Scientist: How does a binder grip a site where two greasy tryptophans sit beside a loop of polar backbone, with arginines nearby? That is the problem a DUF3263 domain-containing protein from Actinomycetes poses for this 87-residue minibinder.

The target is: MSQVMHETDRAGVLSERDAAILDFEKSWWTARVSKEQEIRDRFGLSSARYYQILNALIDRPEALEHDPLLVKRLRRLREQRHRDRSAHRLAR

The starting binder is: SEEIEELIEQFEESKEKLKKALEKLKKSIKNEEEERIYKVIKDVLEYAIKEFKKIKNAPNPDVAFMRALVQSLKDKVQFLKKFFPNR

Modelled complex:
Amino acid sequence: MSQVMHETDRAGVLSERDAAILDFEKSWWTARVSKEQEIRDRFGLSSARYYQILNALIDRPEALEHDPLLVKRLRRLREQRHRDRSAHRLAR
Amino acid sequence: SEEIEELIEQFEESKEKLKKALEKLKKSIKNEEEERIYKVIKDVLEYAIKEFKKIKNAPNPDVAFMRALVQSLKDKVQFLKKFFPNR
Repeated sequence: MSQVMHETDRAGVLSERDAAILDFEKSWWTARVSKEQEIRDRFGLSSARYYQILNALIDRPEALEHDPLLVKRLRRLREQRHRDRSAHRLAR
Repeated sequence: SEEIEELIEQFEESKEKLKKALEKLKKSIKNEEEERIYKVIKDVLEYAIKEFKKIKNAPNPDVAFMRALVQSLKDKVQFLKKFFPNR
């Protein structure tokens, strides 16, 4: 293998949109309107699509590098939601 | 209308929940970040109270804006519960 390989194997940097989504997760609570409205205004996304993107994004190592405490908190909140949904189904 | 009456009820409920959450946070502020969160969300609540009152008393209330204000308060209650779970 030649020394030329190293440039093509690098993990990507977060896109501008993905970085903005992570930053928004830290600041959305300052909005005077709903989070859903801010998501539409800032990203042109439905709430469902936004959370699909966010859920995938917080599992990426680039996101963890961008903001480790935020990403760890978001992962913990996702796991709590999964536990809460399972508890509701079992508590018939 | 029926939707406006429902929004008024939801706004009052969300307002009281957010006031209680803010009171709990205020008693346990640990640092400048938490103090800023308290002050910013308190300002959002005060803005929402002022604007909701104007809209509900208007001849042609902006129902979409009323919904946005109610949901903003609900969002803030959820934010405080998730990020300060023992407050």

Colleague: The binder's second helix lies against target W29, T30 and R32. Its third helix meets both target tryptophans, W28 and W29, follows the loop from A31 to S34, and reaches R73 and L77. All structures and outcomes here are computed predictions, not measurements. Each candidate makes one change to the reference, the best design so far.

Scientist: Binder L69, in the third helix, only grazes target R32. Does L69E improve predicted binding?

Colleague: No, predicted binding declines sharply. The candidate has no reliable pose, so contacts cannot explain why an acid fares so poorly near an arginine.

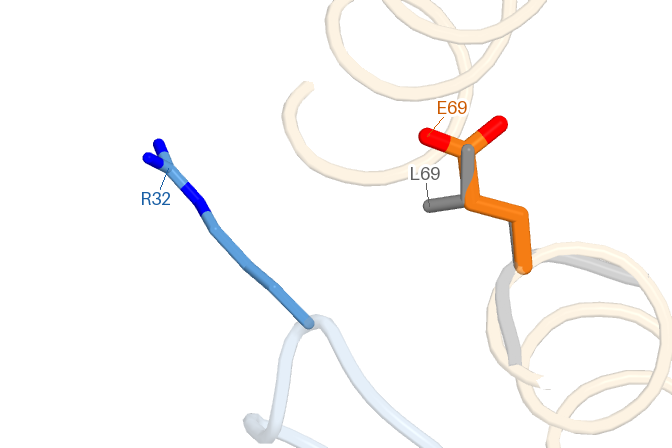
L69E is overlaid on the reference pose near target R32, with the old side chain gray, the new one orange and target residues blue. The close-ups each come from a single predicted structure, whose polar contacts are dashed; the discussion ignores those that don't recur across predictions.

Scientist: Binder F83, late in the third helix, rests on target R73 and L77. How does F83Y affect the bound state?

Colleague: Its predicted stability is essentially unaltered, so F83 stays. Tyrosine keeps the R73 contact and loses L77, and its hydroxyl brings no apparent benefit.

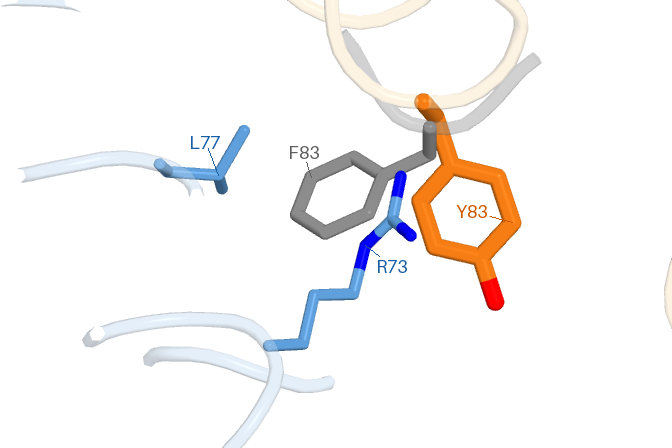
F83Y is shown with target R73 and L77.

Scientist: Binder K76, in the third helix, lies against target W29 and hydrogen-bonds to the A31 backbone. Does K76R outperform the reference?

Colleague: No, it is predicted to underperform, and its placement is uncertain. Both residues are positive, so lysine's slimmer tip may matter as well as its charge.

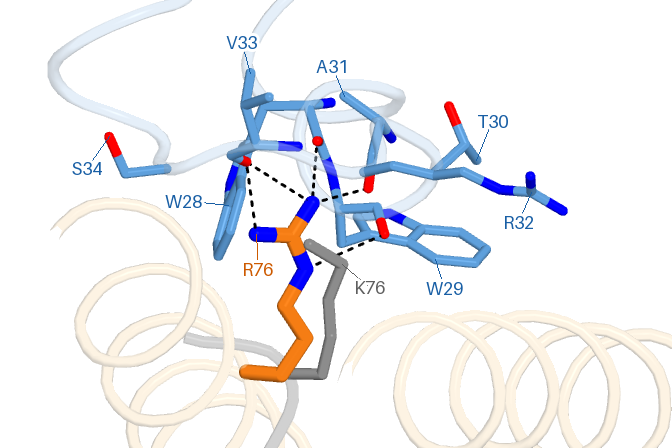
K76R is shown with target residues W28 through S34.

Scientist: Back at binder L69 and its glancing contact with target R32, if L69Y were the only difference, would binding stay the same?

Colleague: No, it would be expected to decrease, and no dependable pose emerges. Given the glutamate result too, leucine may support the binder's own helix or packing.

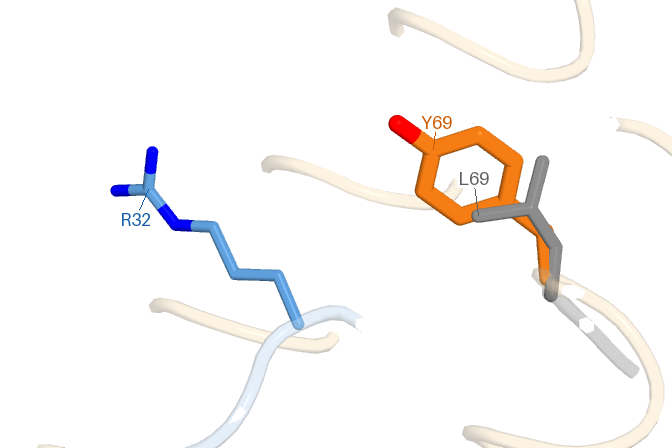
L69Y is shown beside target R32.

Scientist: Binder F79, in the third helix, touches both target W28 and W29. Does F79R make the association less stable?

Colleague: Yes, far less stable in the prediction, with no settled pose. Putting a charge in place of the ring probably spoils a hydrophobic cluster with the tryptophans.

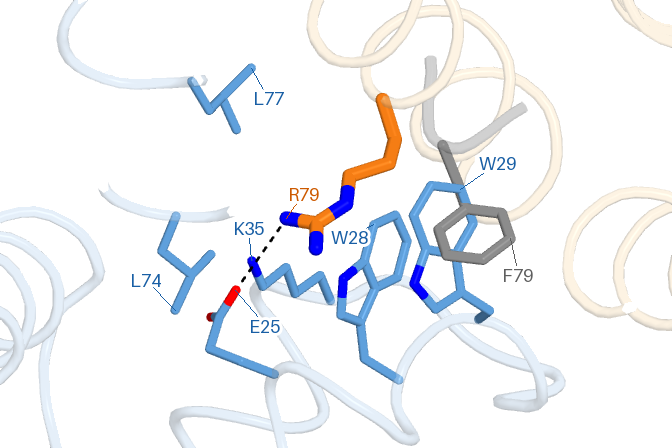
F79R is shown with target W28, W29 and surrounding residues.

Scientist: Return to binder F83, against target R73 and L77. What does F83M do?

Colleague: It boosts predicted binding, and this candidate becomes the reference. Methionine touches only R73, as tyrosine does, so the contacts alone don't explain the gain. A flexible chain may fit arginine's hydrocarbon stem better than either ring.

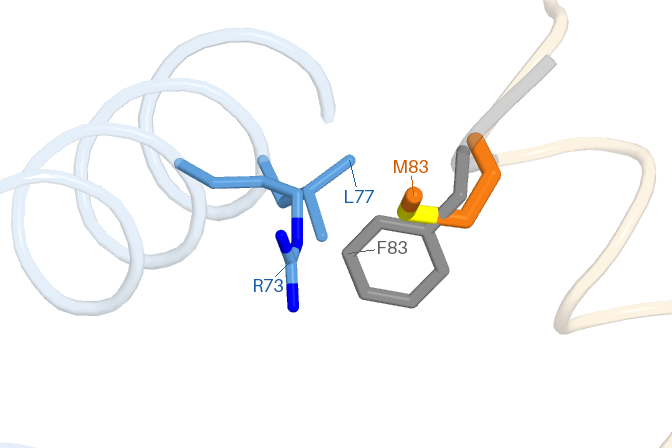
F83M is shown with target R73 and L77.

Scientist: In this reference, binder S72 in the third helix sits against target V33. Does S72Q improve binding?

Colleague: No, computed binding declines steeply. The binder cannot be placed with confidence, but glutamine may be too long for a spot so near the loop.

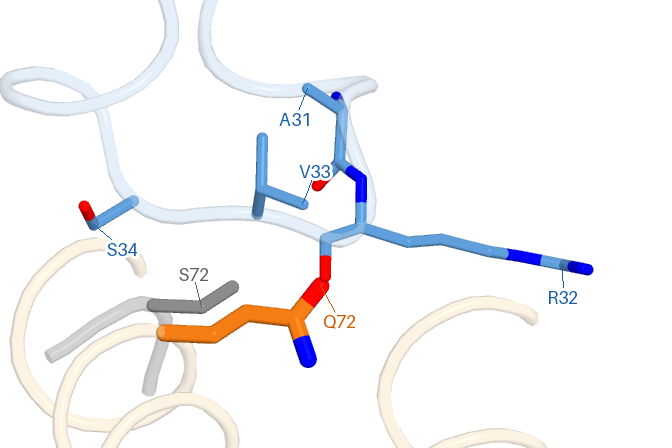
S72Q is shown with the target loop, A31 through S34.

Scientist: Binder A68, one helical turn earlier, also touches target V33. How would you characterise the impact of A68D?

Colleague: The modelled bound state is stabilised, and D68 joins M83 in the reference. Aspartate keeps the V33 contact and hydrogen-bonds to both the backbone and side chain of target S34. Those bonds, which alanine's methyl cannot make, probably secure the loop.

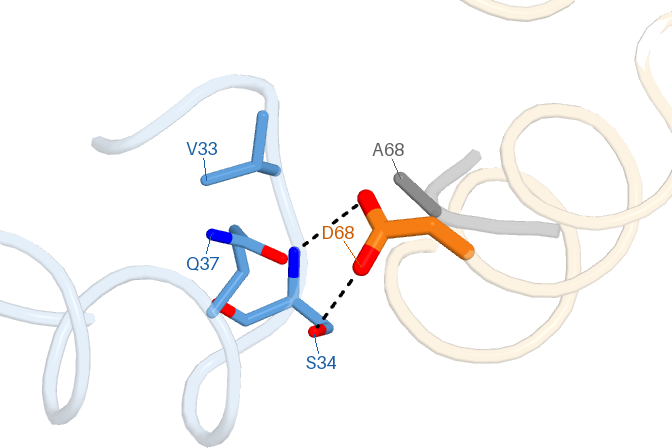
A68D is shown with target V33, S34 and Q37.

Scientist: Binder V40, in the second helix, nestles against target W29 and T30. Is it fair to say V40S outperforms the reference?

Colleague: No, it is predicted to underperform by a wide margin, without a clear pose. Small, polar serine probably cannot replace valine's nonpolar cover for the tryptophan.

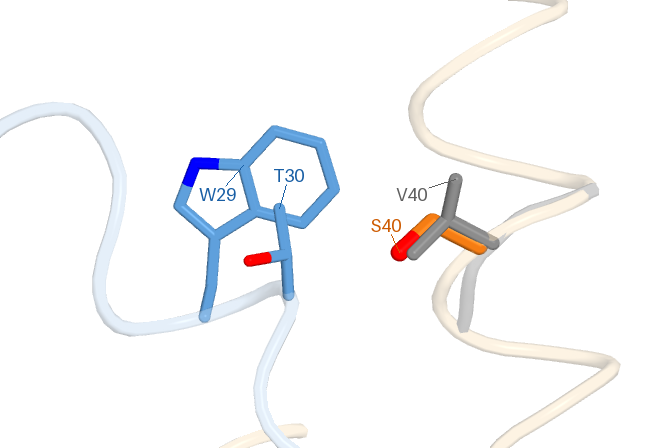
V40S is overlaid on the reference pose beside target W29 and T30.

Scientist: One turn along, binder V44 contacts target R32. With V44M alone, would binding remain the same?

Colleague: No, predicted binding would decrease. Methionine meets target T30 and A31 instead. Binder K82 gains contact with target L77, but binder S72 loses the hydrogen bond it makes to the target's R32 backbone in this reference. The longer chain may shift how the loop sits.

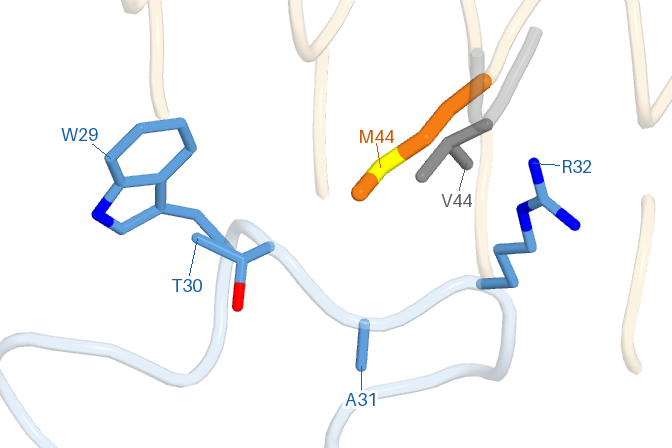
V44M is shown with target W29, T30, A31 and R32.

Scientist: Binder S72 has that bond to target R32 and still touches V33. Does S72W make the association less stable?

Colleague: Yes, the computed association is much less stable, and its geometry is unresolved. A bulky indole probably has no room between helix and loop.

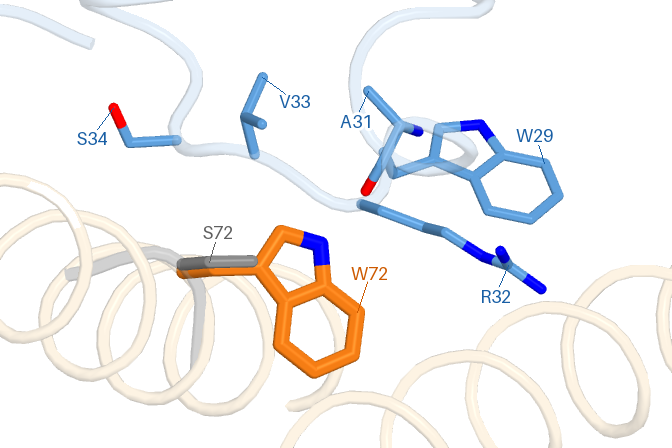
S72W is overlaid on the reference pose with target W29 and A31 through S34.

Scientist: And briefly, what does S72A do to that same serine site against target R32 and V33?

Colleague: It severely erodes predicted binding, leaving no trustworthy pose. Crowding cannot explain this one. Alanine removes only the hydroxyl, which suggests that serine's polarity matters alongside its size.

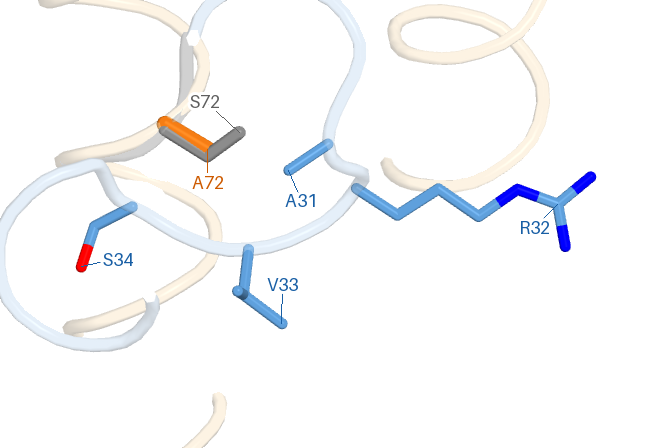
S72A is overlaid on the reference pose with target A31 through S34.

Scientist: Does S72F, putting a phenyl ring where serine meets target R32 and V33, improve binding?

Colleague: No, modelled binding falls a long way, again with no clear placement. Phenylalanine probably combines both problems, too much bulk and no hydroxyl.

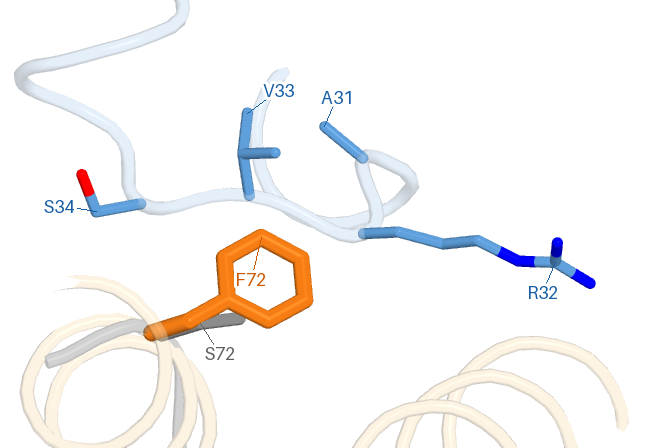
S72F is overlaid on the reference pose with target A31 through S34.

Scientist: Binder F65, in the third helix, has no consistent contact with the target. What is the impact of F65K on the bound state?

Colleague: It is predicted to be stabilised, so K65 is carried forward with D68 and M83. Lysine just brushes target V33, and binder D68 gains packing against target S34, while binder S72 loses its bond to the target's R32 backbone. The benefit may be indirect, perhaps from replacing an exposed greasy ring or steadying D68.

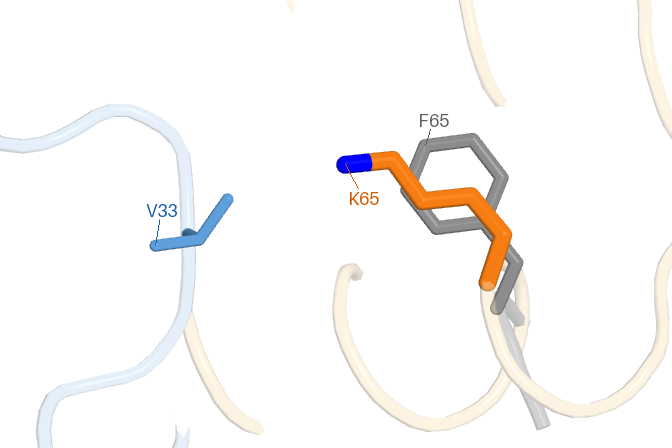
F65K is shown near target V33.

Scientist: Binder D68 now touches target V33 and S34, hydrogen-bonding to the latter's backbone and side chain. Does D68E outperform the reference?

Colleague: No, it underperforms in the prediction. Glutamate keeps the S34 interactions but trades V33 for target Q37. The shorter aspartate seems to hold the loop more snugly.

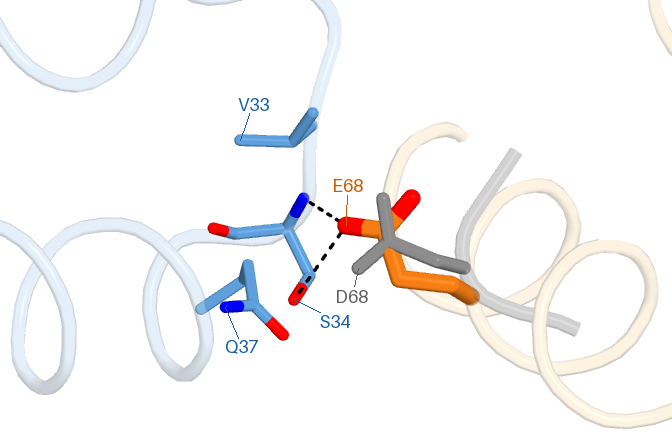
D68E is shown with target V33, S34 and Q37.

Scientist: If D68H alone replaced that aspartate against target V33 and S34, would binding stay the same?

Colleague: No, it would be expected to decrease greatly. Histidine only skims target S34 and Q37, and the hydrogen bonds disappear. Since glutamate retains them and loses less, the carboxylate looks important.

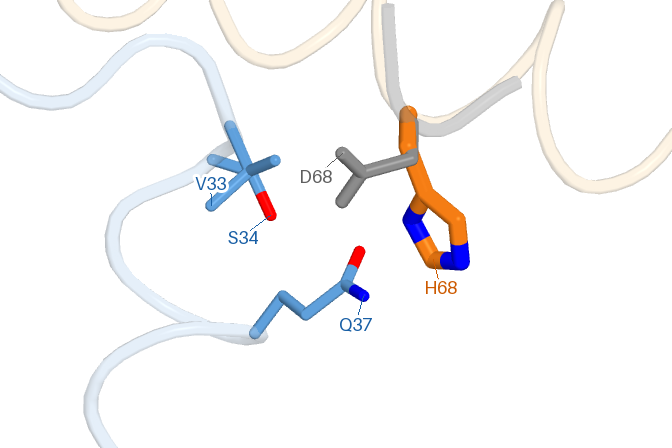
D68H is shown with target V33, S34 and Q37.

Scientist: Binder D75, in the third helix, leans on target W28 and hydrogen-bonds to the K35 backbone. Does D75I make the association less stable?

Colleague: Yes, the modelled association is far less stable. Isoleucine still touches W28, but its side chain cannot accept a hydrogen bond. Binder Q71 gains packing and a hydrogen bond with target E36, apparently too little to make up for the lost backbone bond.

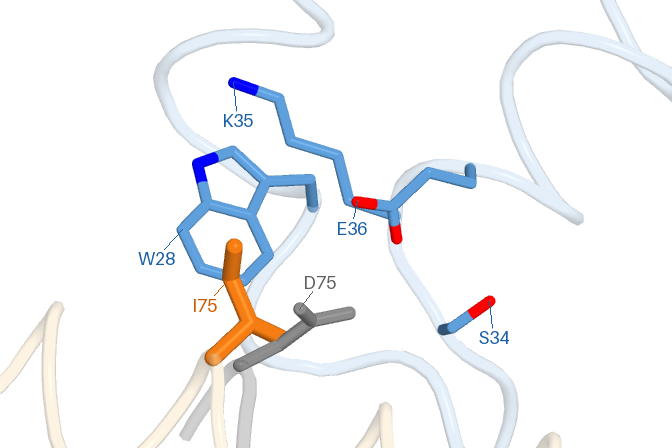
D75I is shown with target W28, S34, K35 and E36.

Scientist: Binder K76 still spans target W29 and the A31 backbone. In short, how does K76L change binding?

Colleague: It erodes predicted binding heavily, and no firm pose results. Leucine offers hydrocarbon for the tryptophan, but the missing amine probably costs the link to the backbone.

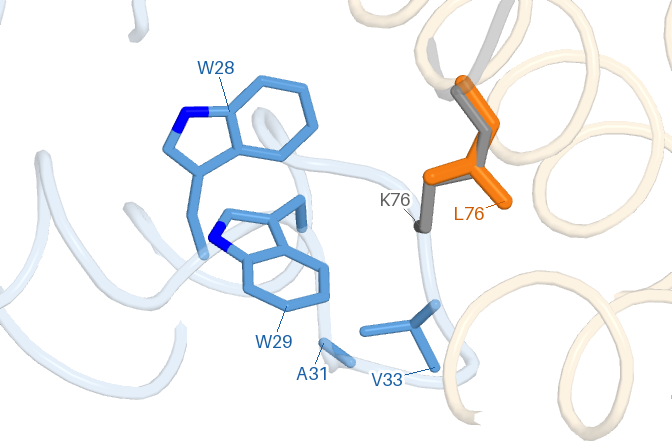
K76L is overlaid on the reference pose with target W28, W29, A31 and V33.

Scientist: At that same lysine beside target W29 and A31, does K76I improve binding?

Colleague: No, computed binding drops sharply, and the pose is uncertain. Isoleucine also lacks the amine and branches close to the helix. Together with arginine and leucine, it suggests a need for both a slender chain and a compact hydrogen-bond donor.

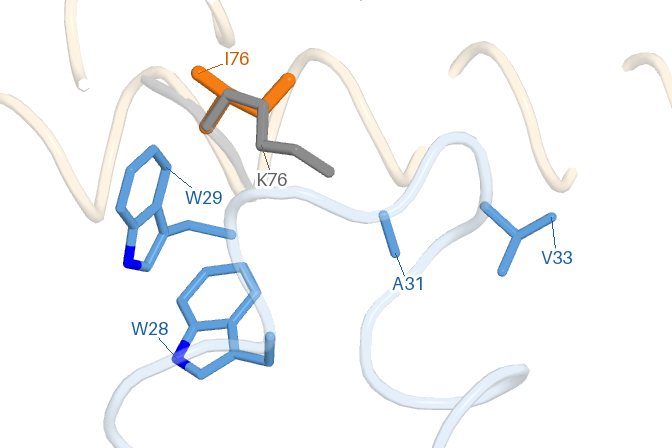
K76I is overlaid on the reference pose with target W28, W29, A31 and V33.

Scientist: Which candidate ranks best overall?

Colleague: The one combining F65K, A68D and F83M. Its predicted binding is far better than the starting binder's, and its interface is modelled with confidence.

Its sequence is: SEEIEELIEQFEESKEKLKKALEKLKKSIKNEEEERIYKVIKDVLEYAIKEFKKIKNAPNPDVAKMRDLVQSLKDKVQFLKKMFPNR

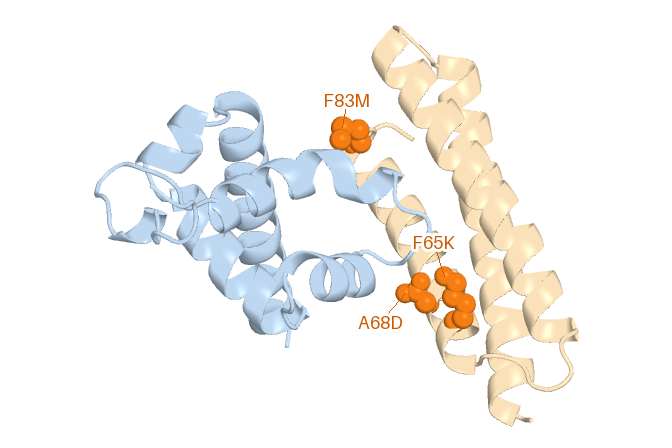
The whole final complex has the target in pale blue and the binder in pale orange, with side chains that differ from the start as orange spheres.

Scientist: So what does this target want from a binder?

Colleague: The predictions favor nonpolar cover for the target's tryptophans, supplied by binder V40 and F79. Serine at 40 or arginine at 79 is very costly. Binder I37 and I41 also cover target W29, while binder Y47 and Q71 touch the loop, though no candidate tests those positions.

Along the target's loop and adjoining K35, they favor polar side chains of just the length required: binder D68 for target S34, D75 for the K35 backbone, and K76 for the A31 backbone. Serine at binder position 72 beats every replacement tried, although its backbone bond comes and goes and is absent from the best design, so that bond cannot be the whole explanation.

At the binder's margins, they favor flexible methionine over a ring at 83, lysine over phenylalanine at 65, and keeping V44 and L69. They argue against adding bulk beside the loop, trading hydrogen-bonding groups for hydrocarbon, or assuming that a side chain of the same charge will fit equally well.